Mutating a minibinder against a Yersinia HPt domain protein

The target, an HPt domain-containing protein from Yersinia (possibly just one domain of it): MSDSSFNARFYASVRDYLGRIEEMITQGDLATAQKTGHKMLGLCQLFGTPEQVALCEELENARDLSHLQQTLSRFYAQIDNTEV

The starting design, a 94-residue minibinder: SALSEEEERRLRRAIRRLVREERRELRRLLRRAIRAAGLRTPRAKRRAVRRAADTLLDFLLHQAGVEDVSPRARRAHRRRIVRAAFAVLGLPPD

Predicted complex (target, then binder):
């Protein structure tokens, strides 16, 4: 468990980005979702775990909306199990 | 214009908090990142610090709810973060 002053703020940012990707999926906007994944990659490289980095890479490289949704679901599960 | 007065105040507070009040945490974060990347030379460490400063600034903008800053304002804020980062690491500027 990370006790840094950044930890809660980091996860709040990650959850906000994931919520934005949910909206992009609803709108069919694969390209913007991939760019959001790239931004999250930098954040997770600095604050996150190796698993979170790998999930960001999957978002950035998602081939279609179905893969985005599957990755998004796994990302939510990962942070729900890790943040606490 | 790009920023309201309130947005600018929130951003300045966030940066001040990082560079003054969260120095121990900043040092710890940066030392971990440098160690994980296996960086050995001051030049490589300075480059990594500059990349981390960009990420930290984006993080603080996100936290402050600020979507957009002018390139000039961004460079100024980034310099403040880089300066603090070099100081907490004992890393001389180039």
């Amino acid at each position: 468990m990370s006790d840094s002053s950044f930890n809660a703020r980091f996860y709040a940012s990650v959850r906000d980005y994931l919520g934005r990707i949910e909206e992009m999926i609803t709108q069919g906007d694969l390209a913007t979702a991939q760019k959001t994944g790239h931004k999250m990659l930098g954040l997770c490289q600095l604050f996150g775990t190796p698993e979170q980095v790998a999930l960001c890479e999957e978002l950035e490289n998602a081939r279609d909306l179905s893969h985005l949704q599957q990755t998004l679901s796994r990302f939510y599960a990962q942070i729900d199990n890790t943040e606490v | 214009s790009a920023l309201s007065e309130e947005e600018e105040r929130r951003l300045r507070r966030a940066i001040r908090r990082l560079v003054r009040e969260e120095r121990r945490e900043l040092r710890r974060l940066l030392r971990r990142a440098i160690r994980a990347a296996g960086l050995r030379t001051p030049r490589a460490k300075r480059r990594a610090v500059r990349r981390a400063a960009d990420t930290l600034l984006d993080f603080l903008l996100h936290q402050a709810g600020v979507e957009d800053v002018s390139p000039r304002a961004r460079r100024a804020h980034r310099r403040r973060i880089v300066r603090a980062a070099f100081a907490v690491l004992g890393l001389p500027p180039d």

The site was largely helical. Target residues F6, F10, L43, L46 and F47 formed a hydrophobic patch, with G42 and Q45 alongside and a polar stretch of S5, R9, S13, D16, Y17 and R20 nearby. The binder faced it with helices 1 and 2. All structures and changes in binding described here come from computation, not experiment.

Each mutant was made from the incumbent, the best design up to that point, and compared with it. Mutations and helix numbers always refer to the binder.

1. T55A/H62R changed helix 2, where T55 lay against target G42 and L46, and H62 hydrogen-bonded to target S13, D16 and R20 while touching Y17. The mutant ranked far worse, and no reliable bound structure emerged. Alanine may have left a gap, or arginine may have been a poor fit beside target R20.

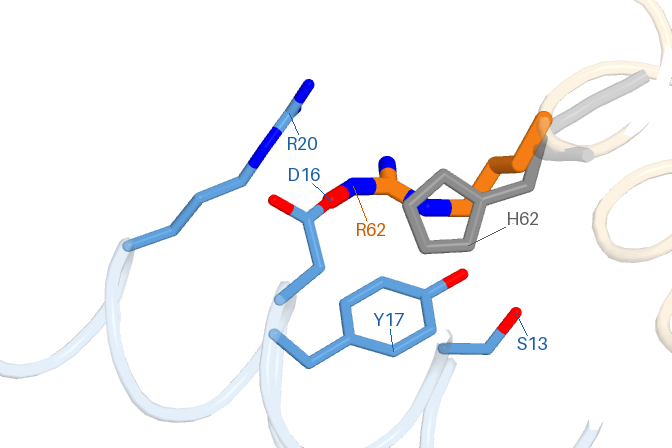
H62R with target S13, D16, Y17 and R20; close-ups show the old side chain in gray, the new one in orange and target residues in blue. In every panel, a dashed line is a polar contact in that particular model; the discussion ignores those that don't recur across predictions.

2. Q63L replaced a helix 2 glutamine that rested on target R9 and hydrogen-bonded to its backbone and to target S13. The ranking hardly moved, so the starting design stayed. Leucine kept the R9 contact without the hydrogen bonds, suggesting that those bonds added little.

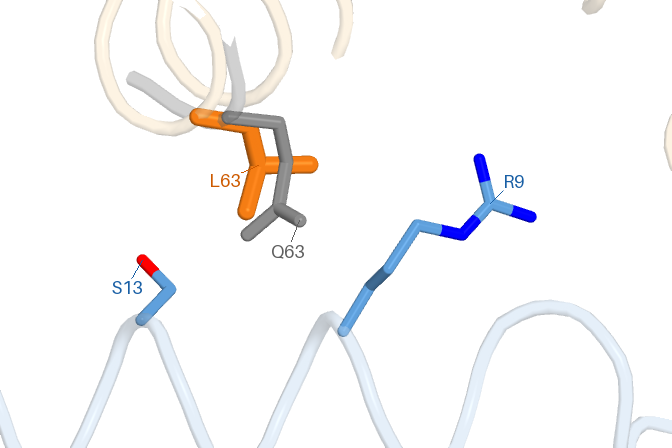
Q63L with target R9 and S13.

3. T55I changed only the threonine over target G42 and L46. It ranked better and became the incumbent. Isoleucine touched the same residues, and probably suited this nonpolar surface because it trades a hydroxyl for more hydrocarbon. Elsewhere, binder R51 gained a hydrogen bond to target Q45, and binder R32 lost one to the backbone of target L46.

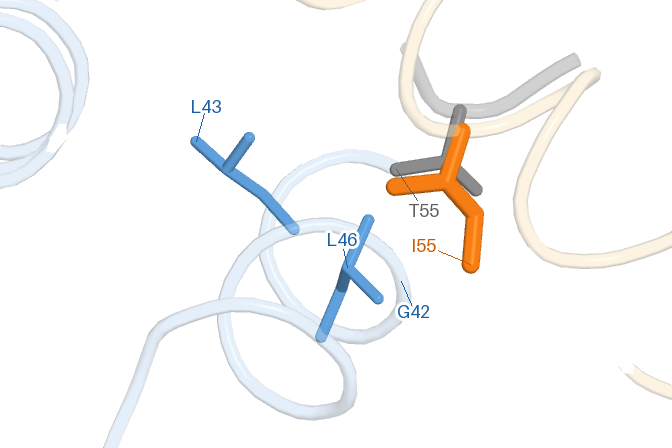
T55I with target G42, L43 and L46.

4. I55A/F59Y altered that isoleucine and the helix 2 phenylalanine nestled among target R9, F10, L43 and F47. This pair ranked far worse. A55 no longer reached target L46, and Y59 lost target R9 and F10. Shrinking one side chain and putting a hydroxyl in a greasy pocket could each have been costly.

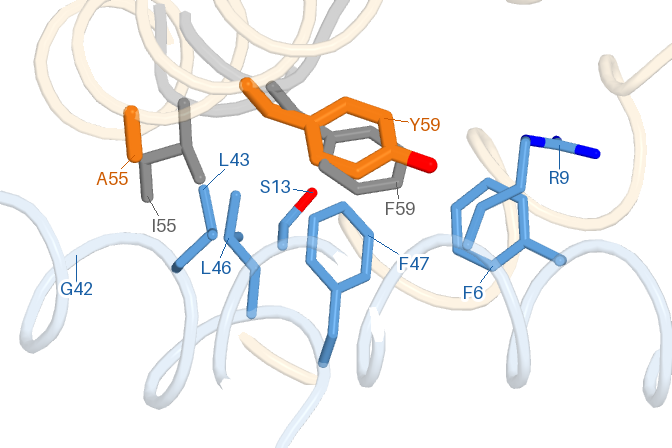
I55A/F59Y with target F6, R9, S13, G42, L43, L46 and F47.

5. A64L enlarged a helix 2 residue with no consistent target contact. The mutant ranked level with the incumbent and was not kept. Leucine did not engage the target either, so the extra bulk apparently went unused.

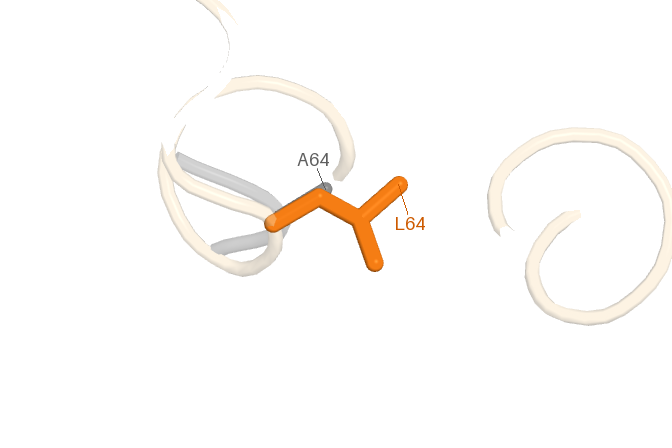
A64L, with no target residue near enough to draw.

6. F86K put a charge on helix 3, in place of a phenylalanine away from the interface. The ranking was essentially unchanged, as was the incumbent. Lysine also stayed clear of the target. A salt bridge from binder E67 to target R20 disappeared with little apparent cost.

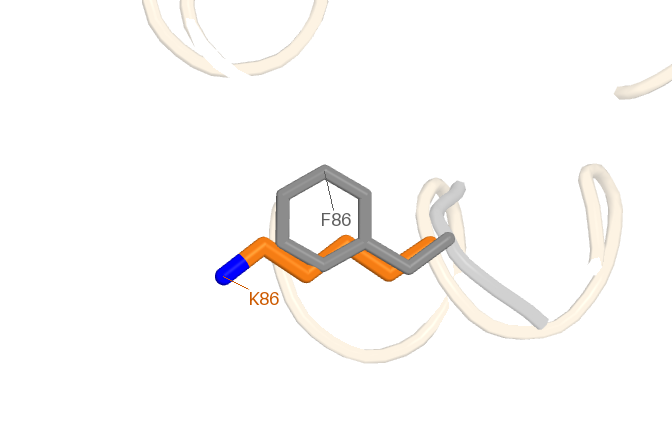
F86K, with no target residue within drawing range.

7. R28H swapped a helix 1 arginine that only grazed target D3. It ranked about the same and was set aside. Histidine made no lasting contact, which suggests that this brush with an acidic residue had mattered little.

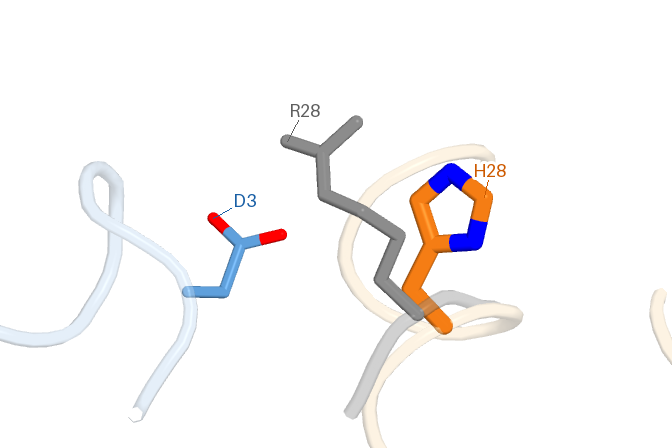
R28H with target D3.

8. E22F/E67F made two glutamates aromatic. On helix 1, E22 had hydrogen-bonded to target S5 and paired with target R9, while E67, in a loop, had paired with target R20. The result ranked far worse. F22 lay against target S5, F6 and R9, and F67 against target R20, but ring contacts seemingly could not replace charge pairing. Mutant 6 makes position 22 the likelier cause, though neither change was tried alone.

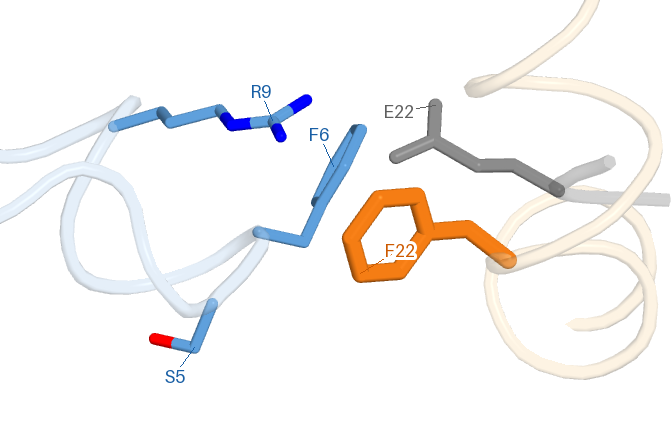
E22F with target S5, F6 and R9.

9. R17T/L29Q changed helix 1, where R17 sat near the like charge of target R9 and L29 covered target F6, L46 and F47. It ranked far worse than the incumbent. T17 made no regular contact, and Q29 kept only target F47. A polar amide plausibly covered the hydrophobic patch poorly, but R17T may have contributed.

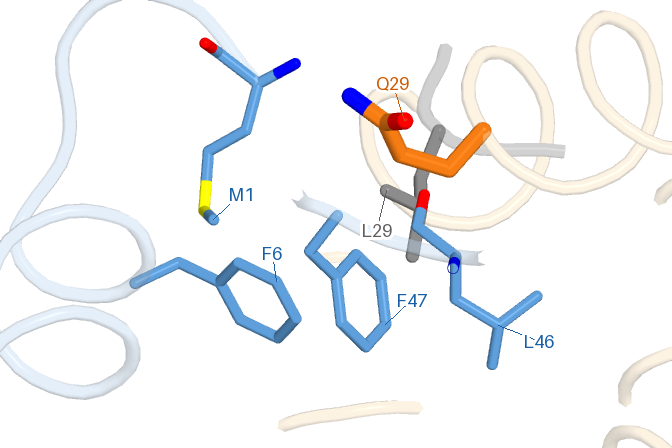
L29Q with target M1, F6, L46 and F47.

10. L26V/L56I exchanged two leucines: L26 on helix 1 skimmed target F6, and L56 on helix 2 leaned on target L46 and F47. Conservative as they looked, the mutations ranked far worse. V26 fell out of contact, I56 lost target F47, and binder L29 lost target L46. Branching near the backbone may have upset the fit or the helices themselves.

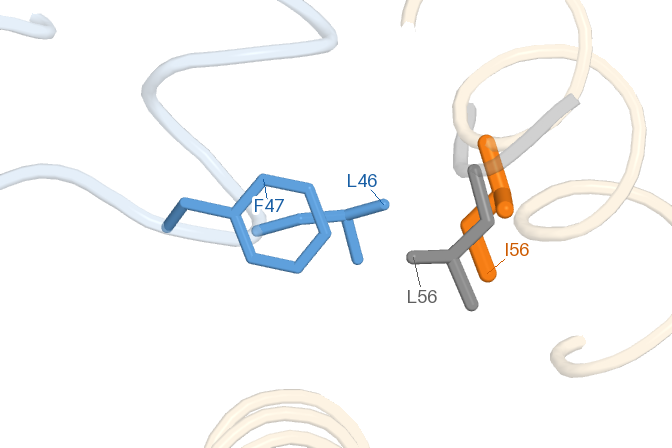
L56I with target L46 and F47.

11. L29E placed an acid where leucine met target F6, L46 and F47. The mutant ranked worse. Glutamate still touched both target phenylalanines but lost L46, and the bond from binder R51 to target Q45 vanished. Holding a charge against a nonpolar surface was the likely penalty.

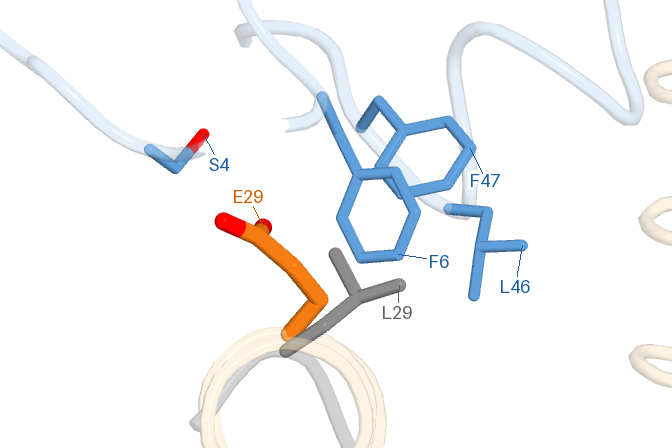
L29E with target S4, F6, L46 and F47.

12. E22P/L56M replaced the partner of target S5 and R9, along with the leucine on target L46 and F47. It ranked far worse, and its position on the target could not be modelled with confidence. Proline removes the charge and tends to break helices, making it the natural suspect, although methionine was not cleared.

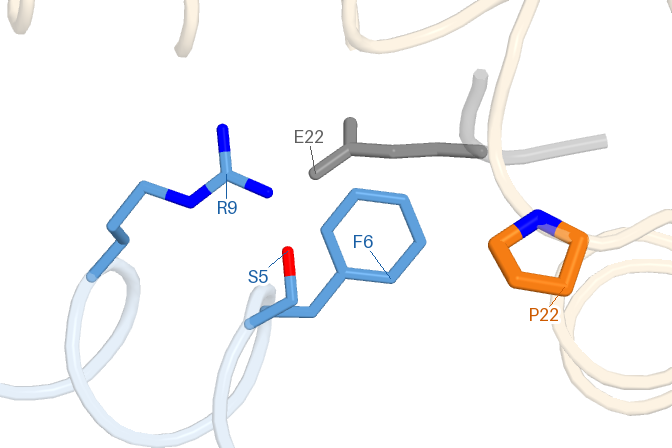
E22P with target S5, F6 and R9, the mutant overlaid on the earlier design's pose.

13. H62A/Q63W changed neighbors on helix 2. H62 had engaged target S13, D16, Y17 and R20, and Q63 target R9 and S13. The ranking was far worse. A62 made none of the histidine's contacts, and W63 simply lay on target R9. Since leucine had been tolerated at 63, losing the histidine's hydrogen bonds seems the stronger explanation, but tryptophan's bulk could also have hurt.

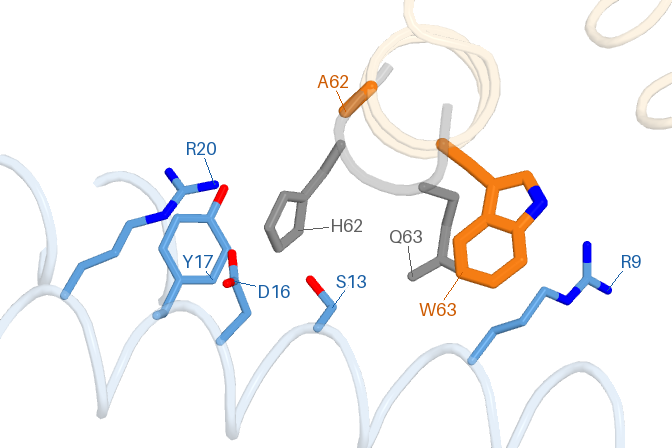
H62A/Q63W with target R9, S13, D16, Y17 and R20.

14. L18Y/R32Q altered helix 1 residues that touched target F6 and M1, respectively. This mutant ranked far worse and gave no trustworthy complex. Tyrosine might have crowded target F6, but there were no dependable contacts to check that against.

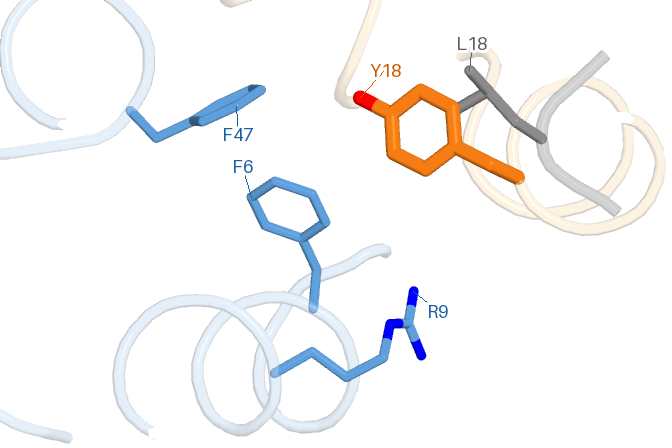
L18Y with target F6, R9 and F47.

15. R17D/L29V reversed the charge near target R9 and shortened the leucine on target F6, L46 and F47. It ranked worse. D17 formed no salt bridge, while V29 kept the leucine's partners, and binder R32 gained contacts from target L46 to G48. Valine may have filled the space less snugly, though the contacts do not settle the cause.

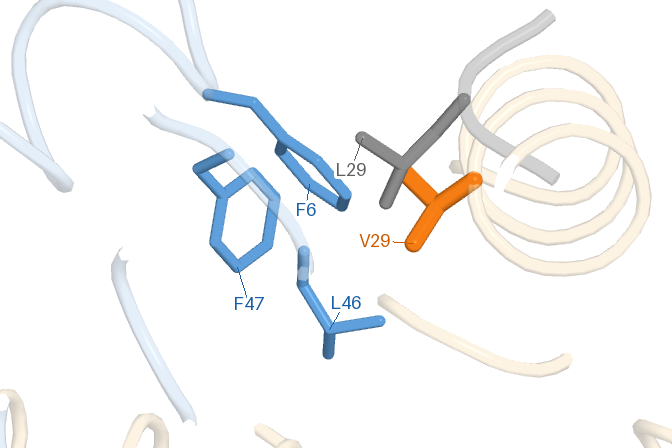
L29V with target F6, L46 and F47.

16. R17Y changed only the arginine near target R9. Although it removed an apparent repulsion, it ranked worse. Tyrosine found no stable partner, and binder R32 regained its bond to the backbone of target L46. The contacts leave this result unexplained.

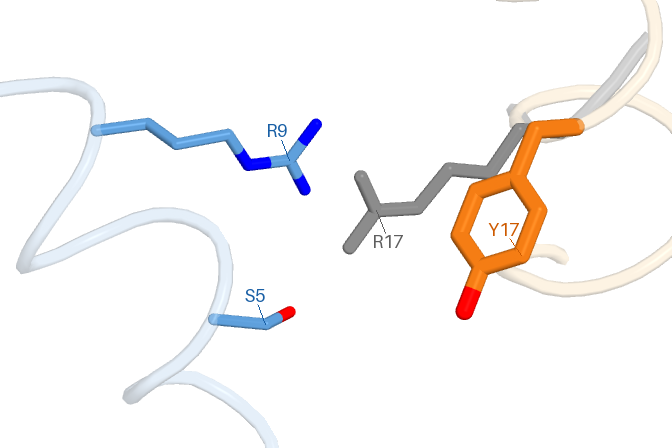
R17Y with target S5 and R9.

17. L26Y enlarged the leucine at the fringe of target F6. The incumbent held, as the mutant ranked far worse. Tyrosine still only brushed F6, while binder E22 settled against target S5 and F6, and binder L56 lost target L46. As in mutant 10, changing position 26 may have disturbed the packing around it.

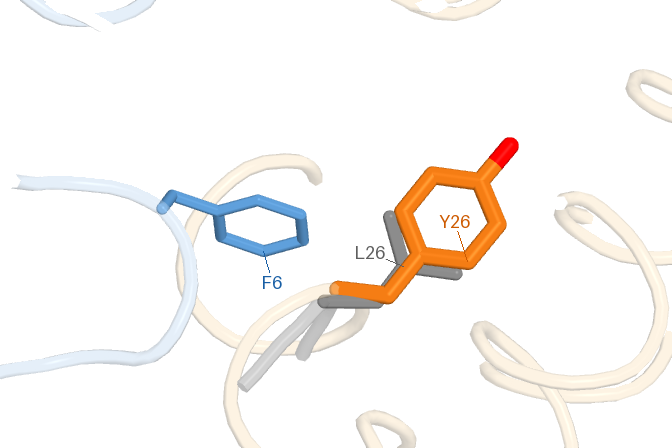
L26Y with target F6.

18. A33N/Q63E replaced a helix 1 alanine with no regular target contact and the glutamine bonded to target R9 and S13. The pair ranked better and joined T55I in the new incumbent. N33 touched target L46 and hydrogen-bonded to its backbone. E63 formed a salt bridge with target R9, while binder E67 lost its bridge to target R20. Both new interactions match complementary groups, and either or both could explain the gain.

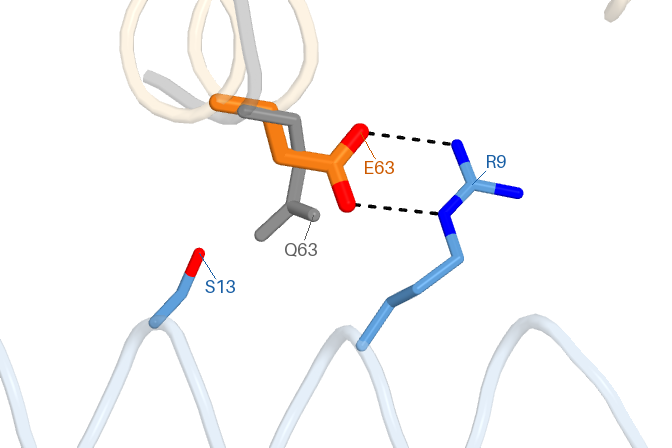
Q63E with target R9 and S13.

19. V19T/E21G changed two helix 1 residues that made no consistent target contact. The mutant ranked about even and was not adopted. Neither new residue engaged the target, which probably explains the indifference, despite glycine's tendency to loosen helices.

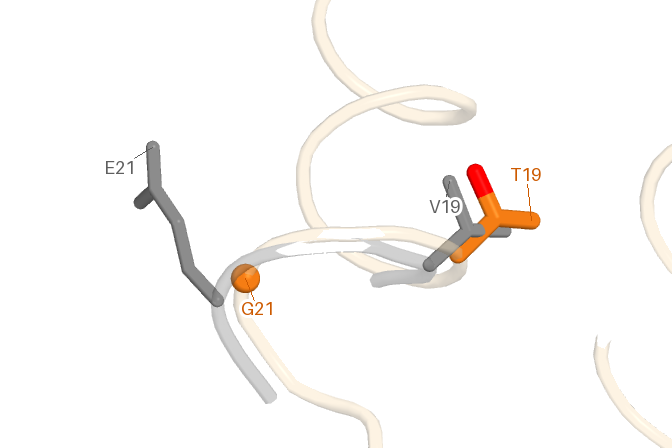
V19T/E21G, with no target residue close enough to show.

The best design overall was A33N/T55I/Q63E, which ranked better than the start and had a confidently predicted interface.

Its sequence: SALSEEEERRLRRAIRRLVREERRELRRLLRRNIRAAGLRTPRAKRRAVRRAADILLDFLLHEAGVEDVSPRARRAHRRRIVRAAFAVLGLPPD

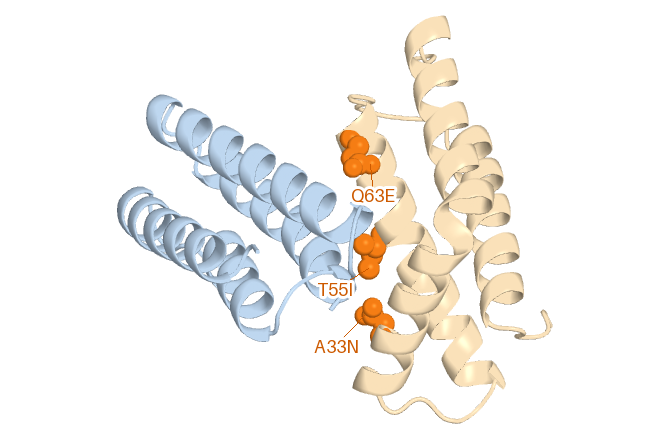
The final complex, with the target in pale blue, the binder in pale orange and side chains that differ from the start as orange spheres.

For this target, the predictions favored close nonpolar cover of F6, F10, G42, L43, L46 and F47. On the binder, that meant leucines at 18, 29 and 56, phenylalanine at 59 and isoleucine at 55, the only improvement traced to a single mutation. Leucine at 26 appeared to support this packing despite its slight contact.

Around that core, they favored matched polar groups on the binder: histidine at 62 for target S13, D16 and R20, glutamates at 22 and 63 for target R9, and asparagine at 33 for the backbone of target L46. The evidence for these came from paired mutations, so their individual worth remains uncertain.

The predictions argued against charged, polar or smaller residues on the hydrophobic patch, tyrosine at binder position 26, and giving up binder E22 or H62. Binder R17 looked unfavorable beside target R9, yet every mutant that replaced it ranked worse. Mutations away from the interface offered no predicted gain in binding.